A tryptophan stands out at this site, set on a strand among other aromatic side chains and bordered by loops. The target is the extracellular endo-alpha-(1->5)-L-arabinanase C-terminal domain-containing protein from Geothrix, possibly just one domain of it. The binder is a 63-residue minibinder that meets it with two helices.

Target sequence: MLKTYRPFVMIACVLASAPCLLADDAATATGLVGTWEGKWEFADLSGKLVVKIASASGDTLKGESTWYGTAVGDFQDTFTKAKVKGREVKFPEPTMDFEVTLSEDGSTMVGTWTSPVATGKVTLARKK

Starting binder: SKEEAETILKALGRLRERVKRIRRENAGLSEAAIQALVDKAEAEFLENFPRDFEEELARARAQ

Predicted complex (target, then binder):
Amino acid sequence: MLKTYRPFVMIACVLASAPCLLADDAATATGLVGTWEGKWEFADLSGKLVVKIASASGDTLKGESTWYGTAVGDFQDTFTKAKVKGREVKFPEPTMDFEVTLSEDGSTMVGTWTSPVATGKVTLARKK
Amino acid sequence: SKEEAETILKALGRLRERVKRIRRENAGLSEAAIQALVDKAEAEFLENFPRDFEEELARARAQ
């Protein structure tokens, strides 16, 4: 494979330069490294959410999320295979889908957490 | 309602702890085998949730 399998795409859209799509996701993933802070919401409940993205490898991310003030207290999850596709980021969680979309300027991620019986919102901003 | 939302989050918290326990207690199995156990736990949670939610909500409202 390919580490640097990157096809050079330097010409007409007919070539569609598709090989760059994976490299674009890798560049996006690398740019996400850092600490993101914000909140989770469900109905009129909310709490602090911190996502620390420790490293990126290709289109995958490693790090941890910390969910504060839930009905069962604070909890933390570690992820090793969060995935980037375009501006979407999907984090594996034990019992829910946690997915966000990165803003065009790269400063925020907004999305949802979805469980078997509930859906809520997530808003994150890049921590300086 | 707030009580309904809290009741749902508590149930999800219990499911989360059960899933973590399954993974911890079965760490020697393949990921596929562990995932099958997790899927079964989630299926049981879903099957029982309507009844369990109503019972838990009633208890919360009765204090």
């Amino acid at each position: 494979m390919l580490k640097t399998y990157r096809p050079f795409v330097m010409i007409a859209c007919v070539l569609a330069s598709a090989p760059c799509l994976l490299a674009d996701d890798a560049a996006t993933a690398t740019g996400l490294v850092g600490t993101w802070e914000g909140k989770w919401e469900f109905a009129d409940l909310s709490g602090k959410l911190v996502v620390k993205i420790a490293s990126a490898s290709g289109d995958t991310l490693k790090g941890e999320s910390t969910w504060y003030g839930t009905a069962v207290g604070d909890f933390q999850d570690t992820f090793t295979k969060a995935k980037v596709k375009g501006r979407e980021v999907k984090f594996p969680e034990p019992t829910m889908d946690f997915e966000v979309t990165l803003s065009e300027d790269g400063s925020t991620m907004v999305g949802t957490w979805t469980s078997p019986v509930a859906t809520g919102k997530v808003t994150l901003a890049r921590k300086k | 309602s707030k009580e309904e939302a809290e009741t749902i989050l508590k149930a999800l918290g219990r499911l989360r702890e059960r899933v973590k326990r399954i993974r911890r207690e079965n760490a020697g199995l393949s990921e596929a085998a562990i995932q099958a156990l997790v899927d079964k736990a989630e299926a049981e949670f879903l099957e029982n949730f309507p009844r369990d939610f109503e019972e838990e909500l009633a208890r919360a409202r009765a204090q």

Every structure and effect on binding here comes from computation, not experiment. Each candidate is made from, and compared with, the best design so far. Target residues are labelled as such, and all others are the binder's.

## Candidate 1

R to K at position 16, with L to N at position 46, is predicted to weaken binding. On helix 1, K16 keeps the salt bridge to target D77, but its hydrogen bond goes to target T95 instead of the Q76 backbone. On helix 2, polar N46 only grazes target P116, where leucine rested. Either change could be responsible.

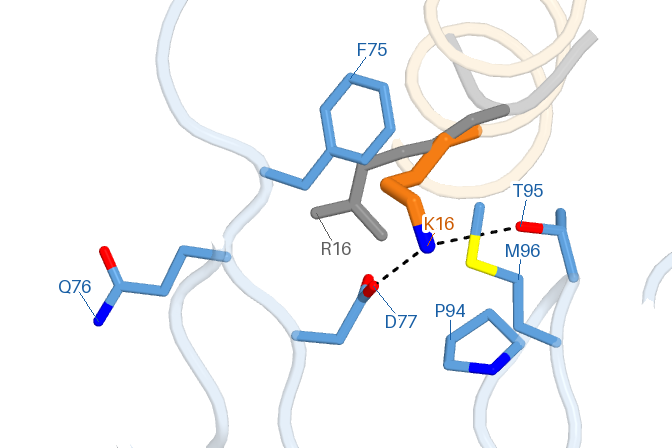
R to K at position 16 near target F75, Q76, D77 and T95, with the old side chain gray, the new one orange and target residues blue. Only one of the repeated predictions is pictured each time, with dashes for its possible hydrogen bonds; the discussion ignores those that don't recur across predictions.

## Candidate 2

What A to I at position 5 and F to Y at position 45 do, in the model, is sharply reduce binding. A5 sat against target F42 and L45, and F45 against target V117. No reliable bound structure emerges, so crowding at position 5 is only a guess.

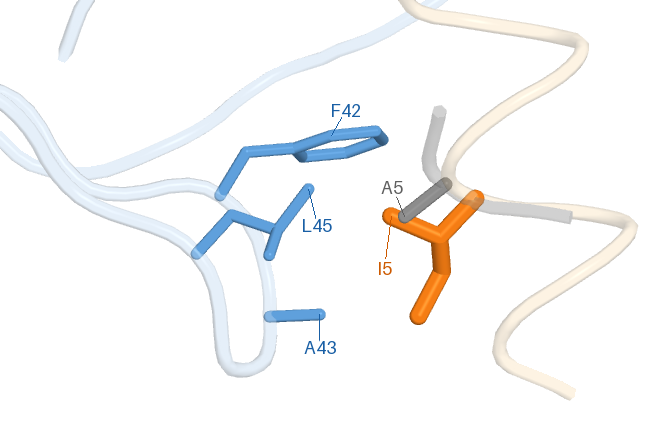
A to I at position 5, beside target F42, A43 and L45.

## Candidate 3

The variant with A to L at position 5 and L to S at position 12 is predicted to have much lower affinity. Again the model cannot settle on a placement. Leucine may overfill alanine's space, while serine gives up the nonpolar bulk that met target S115 and V117.

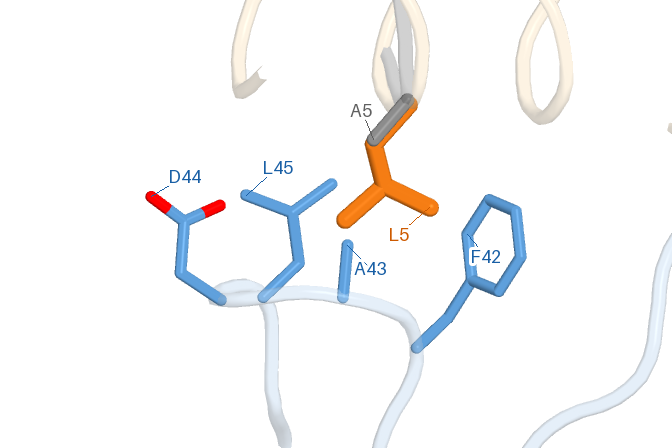
A to L at position 5 near target F42 and L45, overlaid on the earlier design's pose.

## Candidate 4

If you change L to S at position 15 and E to V at position 42, predicted binding goes down. S15 loses leucine's contact with target T95, probably because it is too short. On helix 2, V42 only brushes the target, as glutamate did.

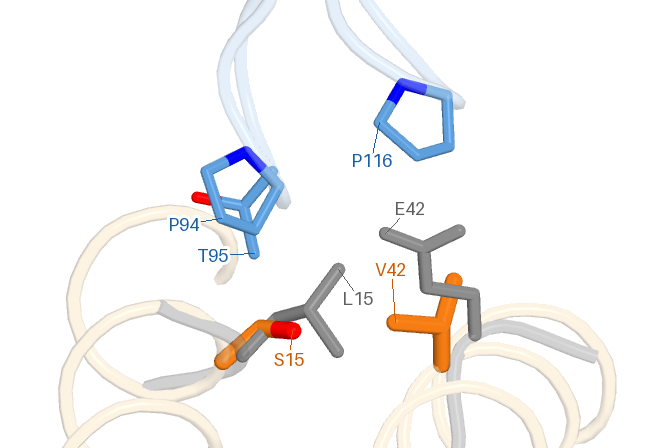
E to V at position 42 and L to S at position 15, near target P94, T95 and P116.

## Candidate 5

The computed effect of L to E at position 15 and F to R at position 49 is strongly negative. E15 hardly reaches target T95. R49 still meets target V117, but a charged group is plausibly a poor substitute for a ring beside valine.

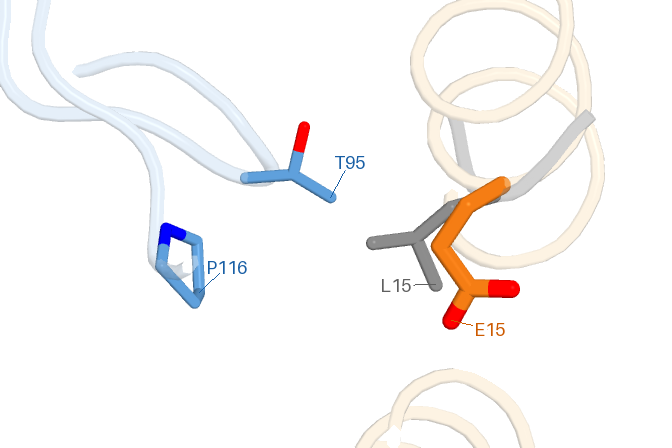
L to E at position 15, near target T95 and P116.

## Candidate 6

L to Y at position 12, with E to G at position 42, is predicted to weaken binding. Y12 hydrogen-bonds to target T95 but leaves target V117, and L15 loses its own contact with that threonine. G42 has no lasting contact and may loosen its helix. The new hydrogen bonds apparently do not cover these costs.

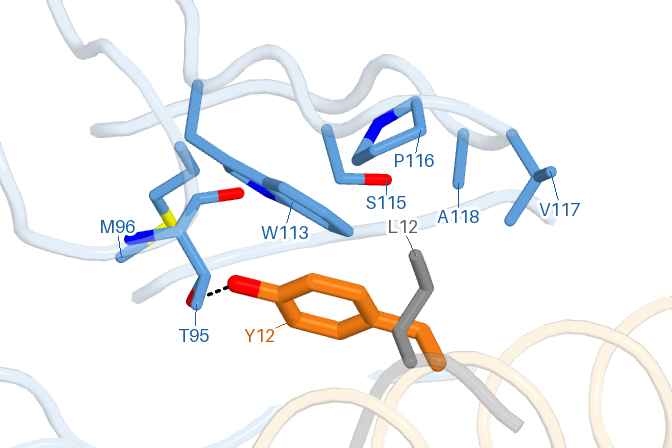
L to Y at position 12, among target T95, S115, P116 and V117.

## Candidate 7

What L to E at position 15 and R to F at position 16 do is reduce modelled binding. F16 lies along target F75, Q76, D77 and T95 but cannot supply arginine's salt bridge or hydrogen bond. E15 and V19 both lose touch with target T95.

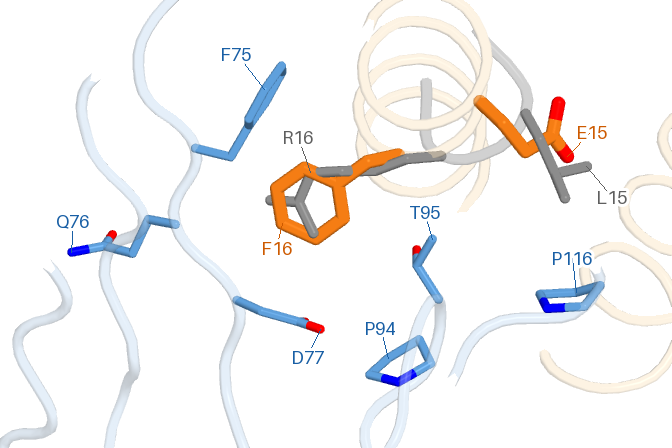
R to F at position 16 and L to E at position 15, near target F75, D77 and T95.

## Candidate 8

The variant with I to W at position 8 and F to Y at position 49 is predicted to have far lower affinity. I8 touched target F42, and F49 touched target V117. Tryptophan may be too bulky or the hydroxyl unwelcome, but without a dependable structure the cause stays open.

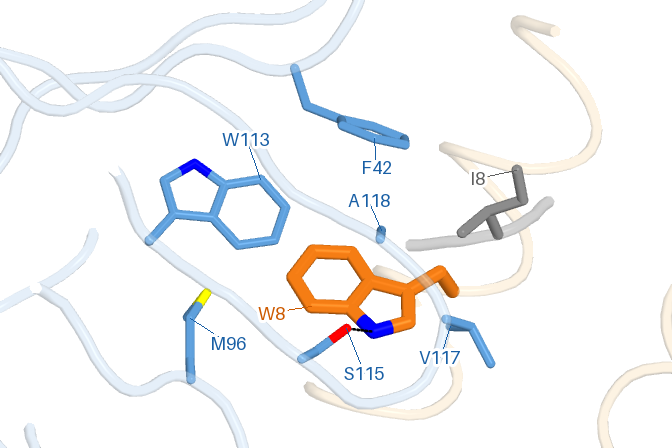
I to W at position 8, near target F42, W113 and V117.

## Candidate 9

If you change I to T at position 8 and L to Y at position 15, predicted binding goes up. T8 keeps the contact with target F42. Y15 spans target T95 and P116, and E42 now meets that proline too, although R16 loses its bond to the target Q76 backbone. Rings stack well on proline, which may explain the gain. Both edits carry forward.

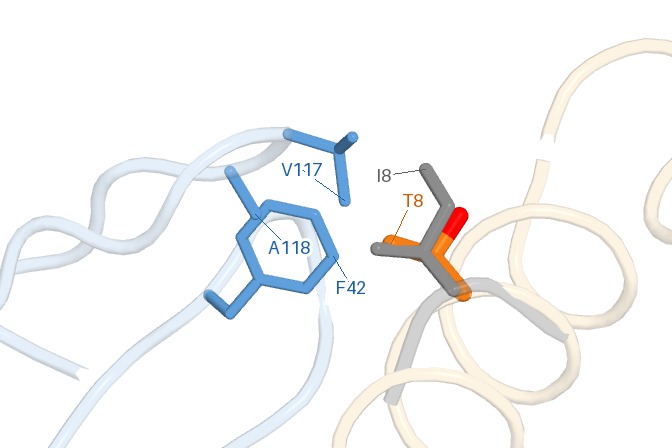
I to T at position 8, near target F42 and V117.

## Candidate 10

The computed effect of L to K at position 12 and E to Y at position 42 is strongly negative. In the best design so far, L12 nestles against target W113, S115 and V117, and E42 against target P116. The variant has no trustworthy placement, perhaps because lysine brings charge into a largely nonpolar spot.

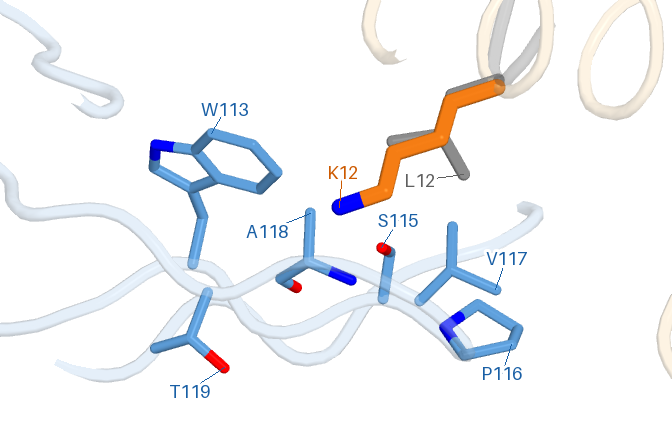
L to K at position 12 near target W113, S115 and V117, overlaid on the earlier design's pose.

## Candidate 11

A to V at position 5, with K to A at position 20, is predicted to weaken binding greatly. V5 adds a contact with target A43, and A20 gains one with target F75. However, K2 and E6 come off target L45, and L9 off target W113. As with the other enlargements at position 5, extra bulk may be prying helix 1 away.

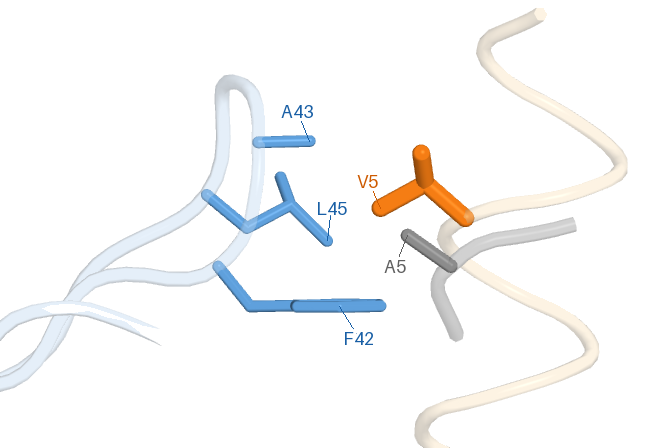
A to V at position 5, beside target F42, A43 and L45.

## Candidate 12

What L to A at position 12 and F to G at position 49 do is sharply reduce modelled binding. Both strip nonpolar surface from around target V117: A12 scarcely reaches it and G49 no longer holds it. A new salt bridge from K20 to target D77 does not appear to compensate.

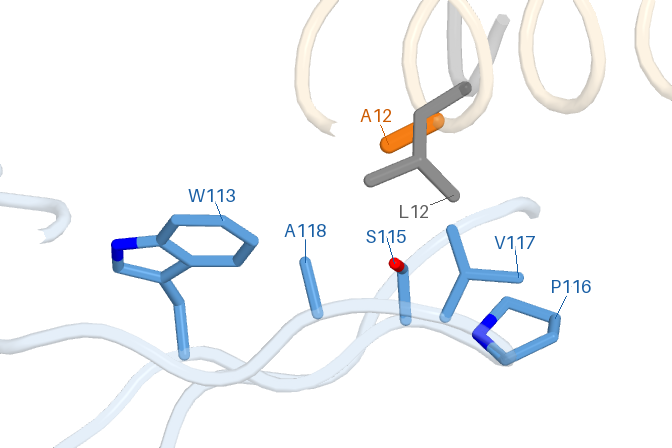
L to A at position 12, near target W113, S115 and V117.

## Candidate 13

The variant with L to K at position 12 and E to I at position 42 is predicted to have much lower affinity. As in candidate 10, no convincing complex forms. The shared lysine facing target W113 and V117 is the natural suspect, though both candidates also replace E42.

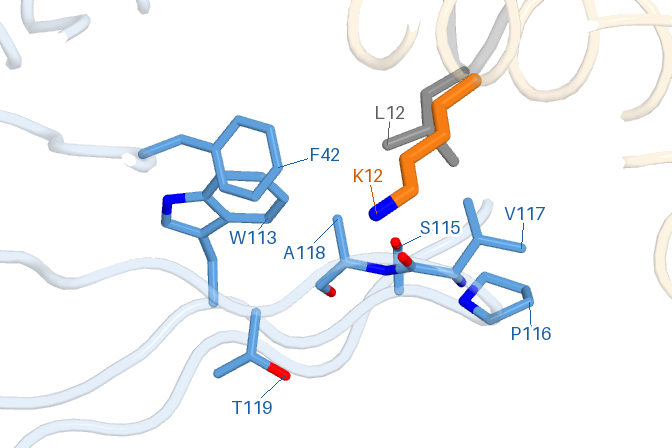
L to K at position 12 near target F42, W113 and V117, overlaid on the earlier design's pose.

## Candidate 14

If you change R to L at position 16 and F to I at position 49, predicted binding drops steeply. Leucine cannot form arginine's salt bridge to target D77, and isoleucine replaces the ring beside target V117. The placement is too uncertain to show which matters more.

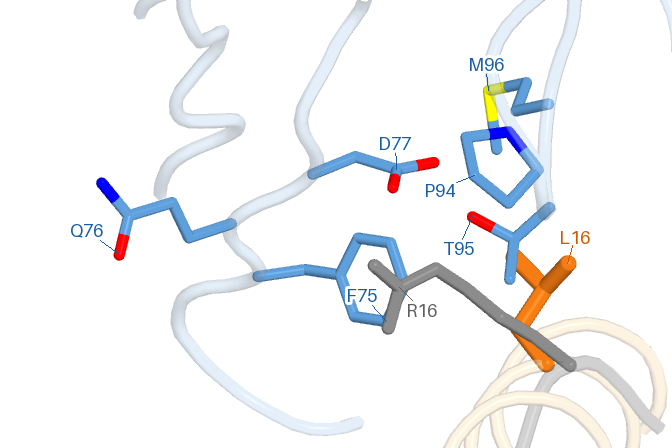
R to L at position 16, near target F75, D77 and T95.

## Candidate 15

The computed effect of K to R at position 2 and G to F at position 13 is positive. R2 touches target L45, as lysine did. Glycine only skimmed target V72, whereas F13 meets target W67, T70, V72 and F75. E17 and K20 also reach that phenylalanine. Filling this aromatic patch probably outweighs the losses, which include the salt bridge from R16 to target D77. Both edits carry forward.

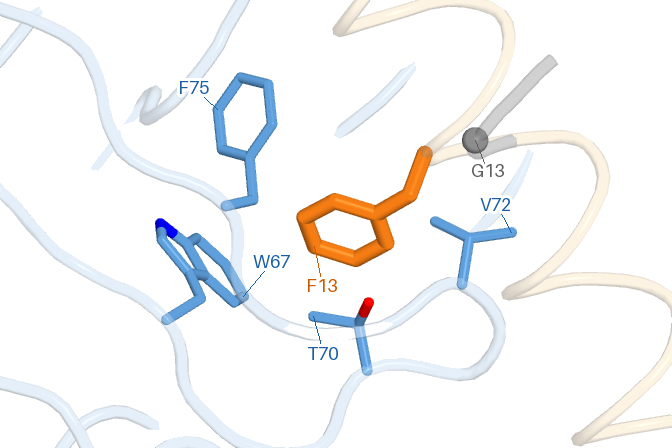
G to F at position 13, among target W67, T70, V72 and F75.

## Candidate 16

L to I at position 12, with V to I at position 19, is predicted to strengthen binding. I12 keeps target W113, S115 and V117, and I19 keeps target T95. L9 shifts from target L45 to A71, and R16 gains a hydrogen bond to the target M96 backbone. With the edited residues' partners unchanged, a subtly better fit is only an inference. Both edits carry forward.

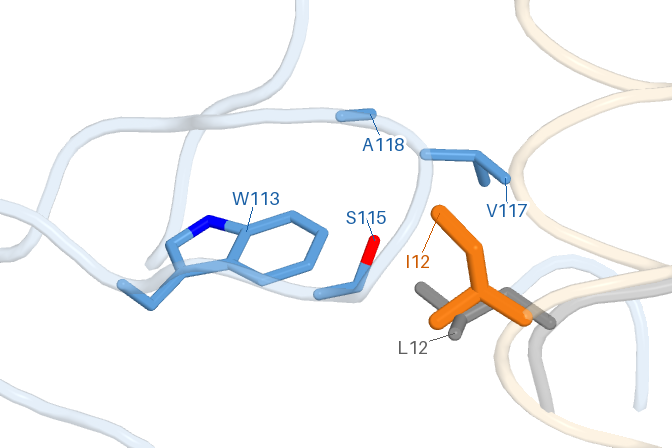
L to I at position 12, near target W113, S115 and V117.

## Candidate 17

What L to Y at position 9 and E to L at position 42 do is sharply reduce modelled binding. Y9 hydrogen-bonds to the backbone of target G69 and A71 but loses target W113, while R2 and A5 leave target L45. L42 still touches target P116. The larger ring may be displacing helix 1.

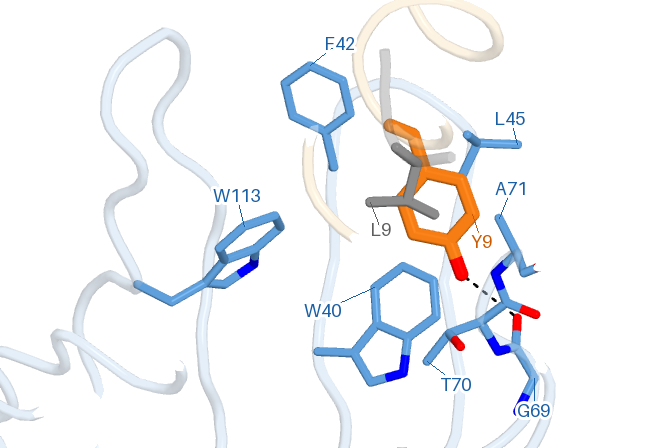
L to Y at position 9, among target W40, F42, G69, A71 and W113.

## The final design

Candidate 16 is the best overall, with a confidently modelled interface and far better predicted binding than the start. It carries R2, T8, I12, F13, Y15 and I19.

Final binder: SREEAETTLKAIFRYRERIKRIRRENAGLSEAAIQALVDKAEAEFLENFPRDFEEELARARAQ

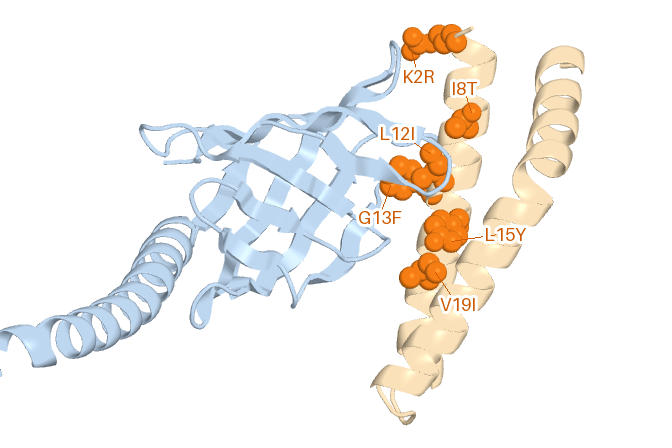
The final complex, with the target pale blue, the binder pale orange and side chains that differ from the start as orange spheres.

## What this target wants

Edits came in pairs, so preferences at single positions are inferred. The predictions favor a snug nonpolar face on helix 1: alanine at 5 against target F42 and L45, leucine at 9 against target W40, F42 and W113, and isoleucine or leucine at 12 against target W113 and V117. They also favor aromatic rings at 13, by target W67 and F75, and at 15, by target P116.

Arginine suits position 16. In the final model it lies against target W67, F75 and W113 and hydrogen-bonds to the backbone around target T95, rather than pairing with target D77. On helix 2, F45, L46 and F49 cover target P116 and V117. At the rim, R2 pairs with target D44, and E31 with target K81.

The predictions disfavor designs that enlarge position 5, put tyrosine at 9, make 12 small, charged or aromatic, make 15 small or acidic, or replace R16, E42 or F49. New hydrogen bonds did not rescue candidates that gave up nonpolar contacts.